Side-chain requirements of a helical minibinder against MecI

Near the C-terminus of the methicillin resistance regulatory protein MecI from Gammaproteobacteria, one lysine offers a binder both a hydrocarbon stem to lie against and a charged tip to pair with. It borders a largely helical site rich in valine, leucine and isoleucine. The structures described here, and every judgment of whether an edit strengthens, weakens or preserves binding, are computed rather than measured.

The target sequence is MMEKYQLTPVEHELMEIIWKLGQGTVRDVIACLHPTRHLAYTSVSTILRILQQKNILKAVKAGKQHIYQPLLSKETYAAHSVKNMVKQVFAGDSVNLVAYLVNKNDLSLDDIQAIQTLLESKKKELGK

The starting minibinder is SIERLRRELLEIIDDLQAILRRIRAAKMAGDDRARRELVRQFRELFSYFEEVEEMYLRELRAAQ

In silico complex, binder last:
């Protein structure tokens, strides 16, 4: 199915790095980001793990770190990418509220609690 | 699939909650530098959550 080869923009950005490297750890991928691109270790770690769970990457344990190897080739992705150029964007109400709260100049403890509550609510909604 | 995307969203939420606990701890400790860096990390990962949720919602609509 064409859907399993769809990558979000940031997933594609990281896959381009993995394809260039042939394989890499989270730190290897971060080291290859463009100098003006700043992605946190935790973000890259989460995204690579998601890609591994989608069978786009495979993870091989090397000591305390995982080495990620592409299961999806750049050629296969490119062949499907032309057909998967579909647009459209939308957002949910609770997600917009979290975005608002996290973008405030100074988060209070009350703001942090509100975000925690909204995340728990979203988790319950997805768990149904 | 819808189920795979749902599972991915749940995993991202777990990671967001972990960062949020660290933000709370940094704020209580008065560590403004750590707090600001952790908030930046939260915002980045939340942006990824929004991308995945968009895909999930599109799959839900397509299944109707």
């Amino acid at each position: 199915m064409m859907e399993k080869y769809q990558l979000t923009p940031v997933e594609h950005e990281l896959m381009e790095i993995i394809w260039k490297l042939g394989q890499g750890t989270v730190r290897d991928v971060i080291a290859c980001l463009h100098p003006t691109r700043h992605l946190a270790y935790t973000s890259v770690s989460t995204i690579l793990r998601i890609l591994q769970q989608k069978n786009i990457l495979k993870a091989v344990k090397a000591g305390k770190q995982h080495i990620y190897q592409p299961l999806l080739s750049k050629e296969t992705y490119a062949a499907h990418s032309v057909k998967n150029m579909v647009k459209q964007v939308f957002a949910g109400d609770s997600v917009n509220l979290v975005a608002y709260l996290v973008n405030k100049n100074d988060l209070s403890l009350d703001d942090i609690q509100a975000i925690q509550t909204l995340l728990e609510s979203k988790k319950k909604e997805l768990g149904k | 699939s819808i189920e795979r995307l749902r599972r991915e969203l749940l995993e991202i939420i777990d990671d967001l909650q972990a960062i949020l606990r660290r933000i709370r701890a940094a704020k209580m400790a008065g560590d403004d530098r750590a707090r600001r860096e952790l908030v930046r990390q939260f915002r980045e990962l939340f942006s990824y959550f929004e991308e995945v949720e968009e895909m999930y919602l599109r799959e839900l609509r397509a299944a109707q």

The binder has 64 residues, so all higher numbers, including that of the lysine, K122, belong to the target. Binder helix 1 runs along the target from D106 to L126, while helix 2 covers V95 to N103 and reaches across to I115, L119 and K122. Each variant is made from, and compared with, the best design so far, called the working design.

The first variant changes E to F at position 11 in helix 1 and E to Y at position 44 in helix 2, where neither glutamate has a steady target partner. Predicted binding is essentially unchanged. The rings find no lasting partner either, and the starting design stays.

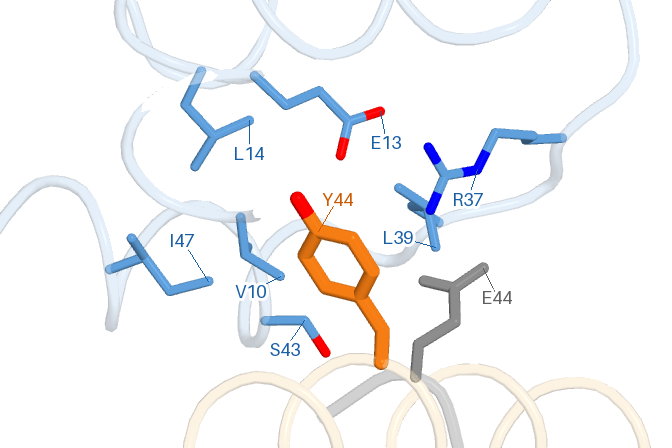
E to Y at position 44 is shown near target residues including V10, L14 and L39, with the old side chain gray, the new one orange and the target blue. Here and below, any dashes link polar atoms that lie close in one sampled model; the description keeps to bonds found in a majority of the models.

Next, I to R at position 23 accompanies F to M at position 42. I23 rests on I112, and F42 lies among V98, V102, I115 and L119. The result is a large predicted loss. R23 moves to L107 and M42 retains only V102, suggesting poorer coverage of the hydrophobic center.

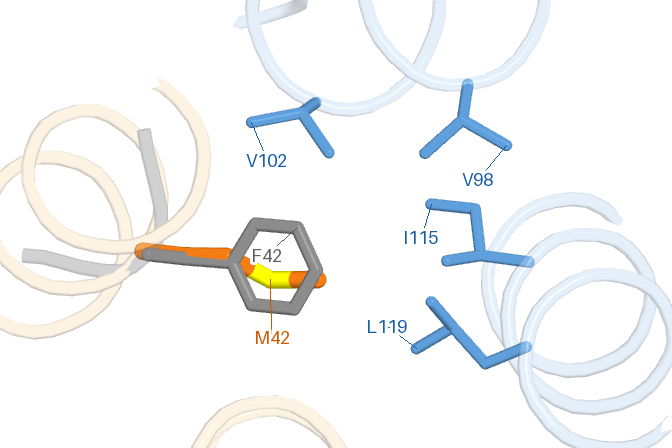
F to M at position 42 is shown with target V98, V102, I115 and L119.

L to I at position 10 alters a contact with K123 and L126, while E to R at position 51 involves no steady contact. This variant ranks higher and becomes the working design. I10 keeps the same partners, R51 remains free, and binder I13 now reaches L119. The branched isoleucine may adjust local packing, although neither edit is tested alone.

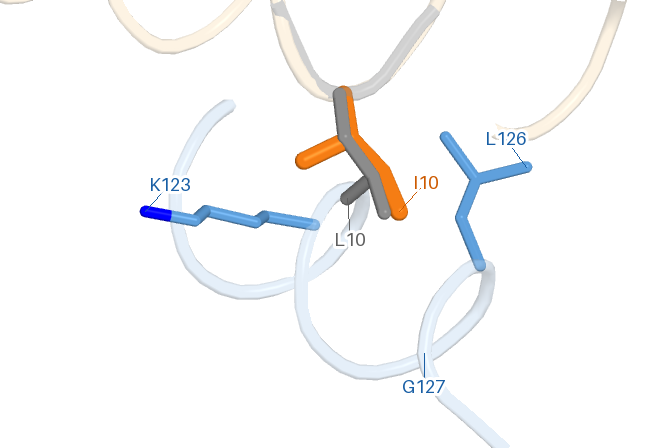
L to I at position 10 appears beside target K123, L126 and G127.

Midway along helix 1, I to F at position 13 is paired with Q to Y at position 17. I13 touches L119, K122 and K123, and Q17 touches L119 and hydrogen-bonds to E120. Predicted binding is far weaker. The binder cannot be placed reliably, perhaps because the rings are too bulky for this closely fitted stretch.

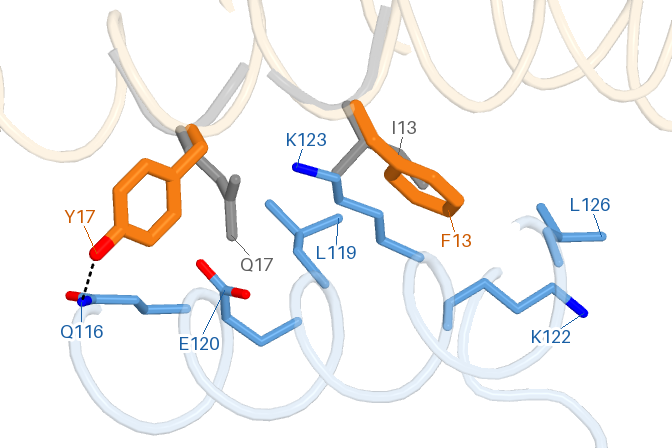
I to F at position 13 and Q to Y at position 17 are shown with target L119, E120, K122 and K123.

I to R at position 23 and R to K at position 24 both replace residues lying against I112. The predicted effect is negative. In a shifted pose, R23 keeps I112 and hydrogen-bonds to the L107 backbone, but K24 only grazes L109 and binder F42 loses I115. The added bond apparently does not repay the lost packing.

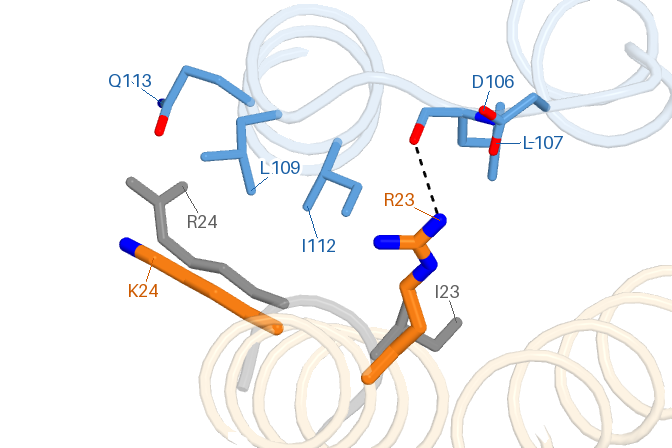
I to R at position 23 and R to K at position 24 appear near target L107, L109 and I112.

Another variant combines Q to E at position 17, the partner of L119 and E120, with E to Q at position 50, which skims V95 and A99. It ranks about level and is not retained. E17 keeps L119, hydrogen-bonds to Q116 and forms a salt bridge with K123, gains that repulsion from nearby E120 may cancel. Q50 settles against V95.

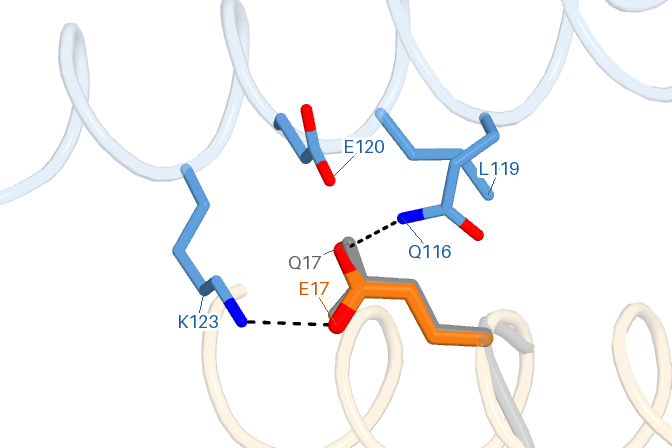
Q to E at position 17 is drawn among target Q116, L119, E120 and K123.

R to H at position 6 comes with F to K at position 46. R6 touches L126 and bonds to its backbone, while F46 covers V95, V98 and A99. This variant ranks far lower. H6 preserves the arginine's contacts, but K46 loses V98 and the pose shifts. A charged, flexible chain probably suits this nonpolar patch poorly.

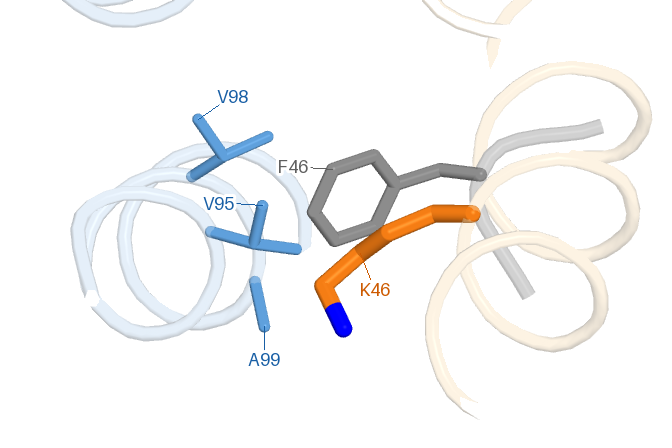
F to K at position 46 is shown against target V95, V98 and A99.

Near the start of helix 1, R to M at position 4 and E to M at position 8 replace residues without steady target contacts. The predicted effect is neutral, and neither edit is kept. The methionines also stay clear of the target, presumably leaving their hydrophobic surface unused.

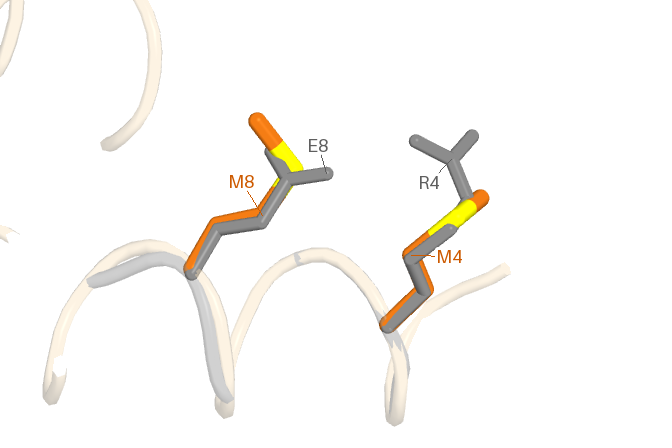
R to M at position 4 and E to M at position 8 are shown with no target residue close enough to draw.

R to L at position 24, beside I112, is combined with F to E at position 46, over V95, V98 and A99. A large predicted loss follows. L24 touches L109 and I112, but E46 makes only glancing contacts, the binder shifts, and its K27 loses a salt bridge to D106. The cost of placing a carboxylate among valines is a plausible cause.

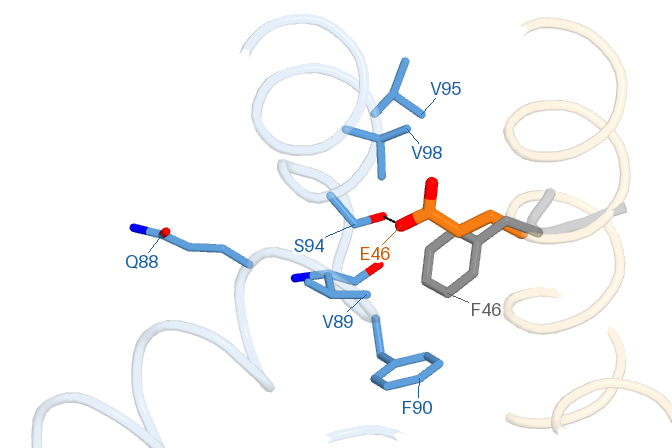
F to E at position 46 appears near target V89, V95 and V98, with the old binder laid onto the new pose.

I to V at position 23 shortens a partner of I112, and E to Q at position 50 neutralizes a residue at the fringe of V95 and A99. Predicted binding holds about steady, so the working design stands. V23 still reaches I112 and Q50 remains peripheral, suggesting that a smaller nonpolar side chain suffices at position 23.

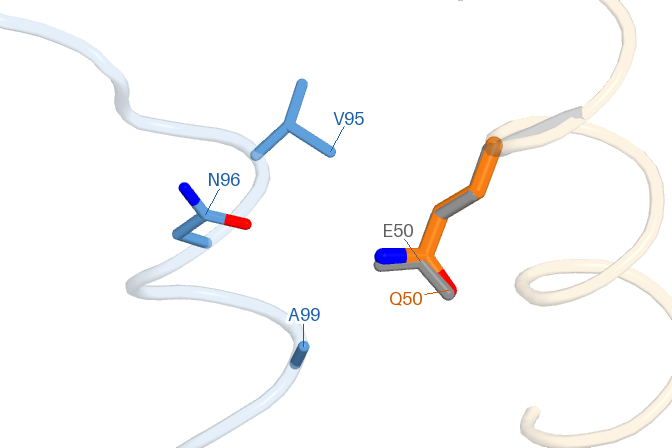
E to Q at position 50 is drawn with target V95, N96 and A99.

M to V at position 28 is tested with E to V at position 53. M28 merely brushes L109, whereas E53 lies against V95 and forms a salt bridge with K122. The predicted effect is strongly negative. V28 still brushes L109, but V53 has no stable partner, the pose shifts, and binder F49 leaves K122. The salt bridge may help hold this lysine against the binder.

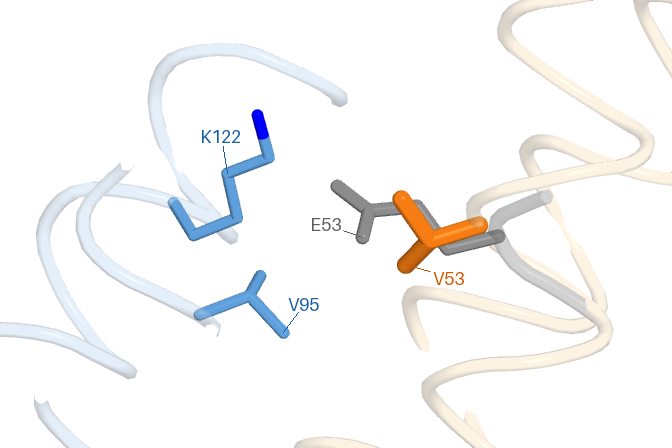
E to V at position 53 is shown with target V95 and K122.

D to W at position 14 replaces the salt-bridge partner of K123, and R to Y at position 43 replaces a residue that touches V102 and bonds to the backbone of V102 and K104. The variant ranks much lower. No dependable pose emerges, so new contacts are unknown, but aromatic rings seem unlikely to reproduce those polar interactions.

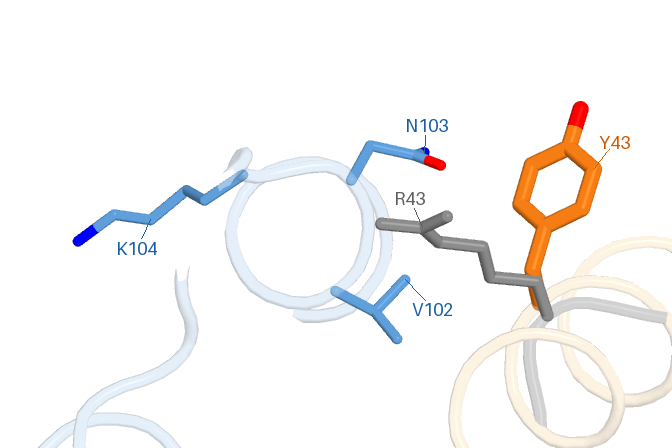
R to Y at position 43 appears beside target V102, N103 and K104, with the variant laid onto the earlier design's pose.

Q to K at position 17 is joined by L to N at position 20. Q17 meets L119 and E120, and L20 sits among I112, I115 and Q116. Predicted binding is much weaker, and the binder's placement becomes uncertain. A short polar amide plausibly fits badly between isoleucines, though the lysine may contribute too.

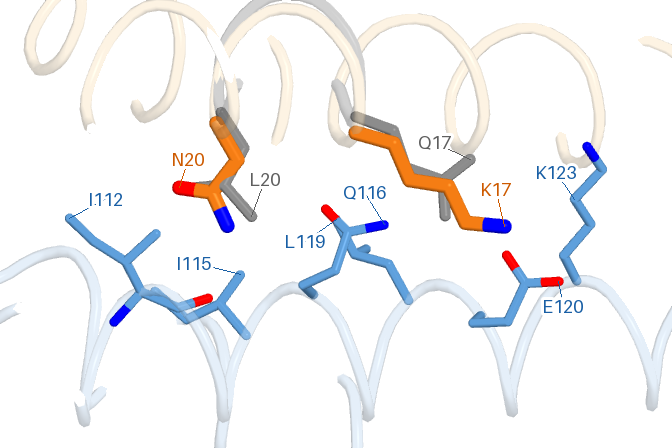
Q to K at position 17 and L to N at position 20 appear near target I112, I115, L119 and E120, with the variant laid onto the earlier design's pose.

In helix 2, R to F at position 35 changes a residue with no steady partner, and E to Q at position 50 changes one that lightly meets V95 and A99. The pair brings a predicted gain, and both edits enter the working design. F35 lies against L107, Q50 stays marginal, and binder K27 trades S108 for I112. Since earlier variants containing Q50 rank level, the new hydrophobic contact is a plausible explanation, but no variant isolates it.

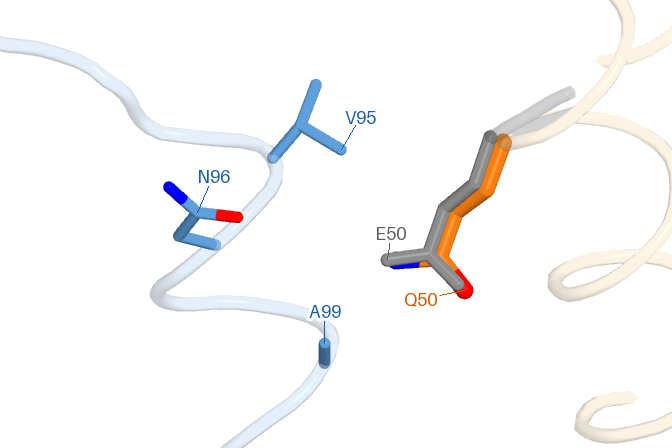
E to Q at position 50 appears alongside target V95, N96 and A99.

L to R at position 9 and D to E at position 14 alter, respectively, a contact with L126 and the salt bridge to K123. This variant ranks lower than the new working design. R9 still touches L126 but brings positive charge near K122, while E14 scarcely reaches K123. Repulsion and a lost ion pair could both contribute.

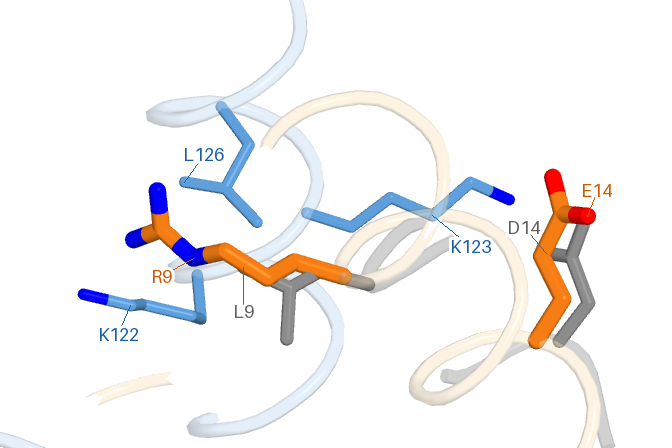
L to R at position 9 and D to E at position 14 are shown with target K122, K123 and L126.

L to V at position 9, against L126, is then paired with R to N at position 43, which bonds to the V102 and K104 backbone. The outcome is a predicted loss. V9 keeps L126, but N43 only skims V102 and N103, probably being too short to make the arginine's bonds. Binder R6, F42 and F49 also lose some packing.

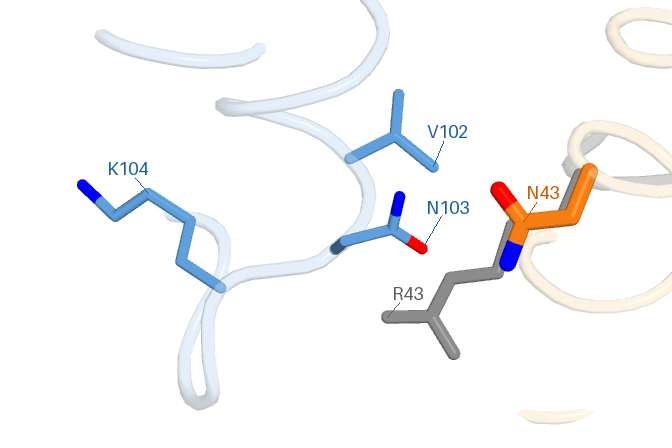
R to N at position 43 is drawn beside target V102, N103 and K104.

R to K at position 24 accompanies F to A at position 46. In the working design, R24 touches I112 and hydrogen-bonds to Q113 and Q116, while F46 spans V95, V98 and A99. Predicted binding weakens sharply. K24 keeps I112 without the hydrogen bonds, and A46 hardly reaches V95. Both helices thus appear to lose part of their hold.

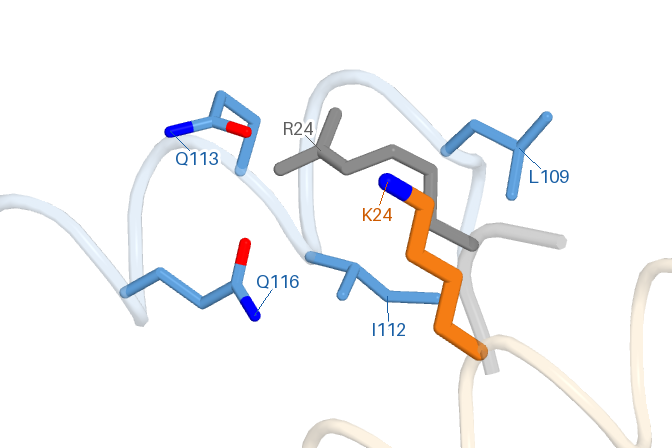
R to K at position 24 is shown among target L109, I112, Q113 and Q116.

L to Q at position 16 changes a partner of L119, and V to I at position 39 enlarges a residue just within reach of L107. The predicted effect is negative. Binder Q16 still meets L119 and I39 grazes V102 and L107, but binder L20 and R24 both lose I112. A polar group beside L119, or extra bulk at position 39, may disturb the neighboring packing.

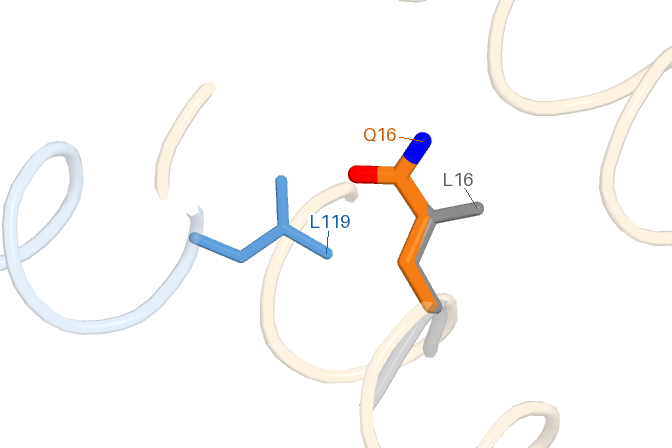
L to Q at position 16 appears next to target L119.

L to F at position 20 enlarges the residue among I112, I115 and Q116, and F to Y at position 46 adds a hydroxyl to the ring over V95, V98 and A99. The variant ranks far lower. It yields no trustworthy pose from which to read a cause, although crowding or a buried hydroxyl is conceivable.

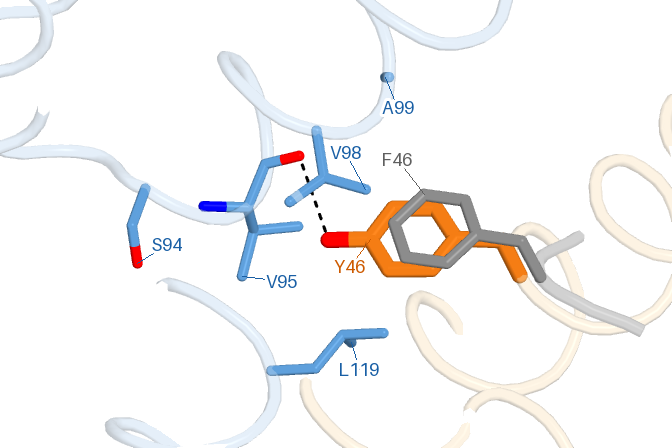
F to Y at position 46 is shown with target S94, V95, V98, A99 and L119.

The best design overall carries L to I at position 10, R to F at position 35, E to Q at position 50 and E to R at position 51. It ranks higher than the start, and its interface is predicted with moderate confidence.

Its sequence is SIERLRRELIEIIDDLQAILRRIRAAKMAGDDRAFRELVRQFRELFSYFQRVEEMYLRELRAAQ

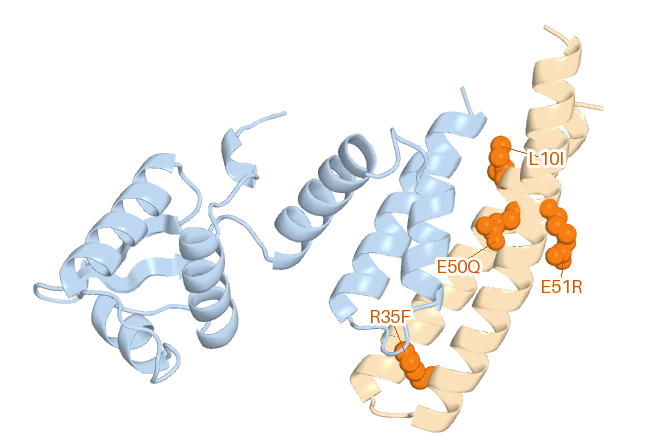
The final complex is shown with the target pale blue, the binder pale orange and the side chains that differ from the start as orange spheres.

With the caution that all edits come in pairs, the predictions favor a closely fitted hydrophobic core. On helix 1, this means aliphatic residues at positions 9, 10, 13, 16, 20 and 23, following target L126, L119, I115 and I112, with valine tolerated at 23. On helix 2, it means phenylalanines at 42, 46 and 49 over the valine-rich surface, and probably another at 35 against L107. Around this core, the favored designs keep D14 and E53 opposite target K123 and K122, R24 reaching Q113 and Q116, and R43 bonding to the target backbone.

The predictions disfavor charged, polar or much smaller side chains in the core, added aromatic bulk at positions 13, 17 and 20, and positive charge beside K122. Every variant replacing F46 ranks far lower, and even conservative replacements of D14 or R24 occur only in lower-ranking variants. Added hydrophobic residues bring no predicted benefit where they fail to reach the target.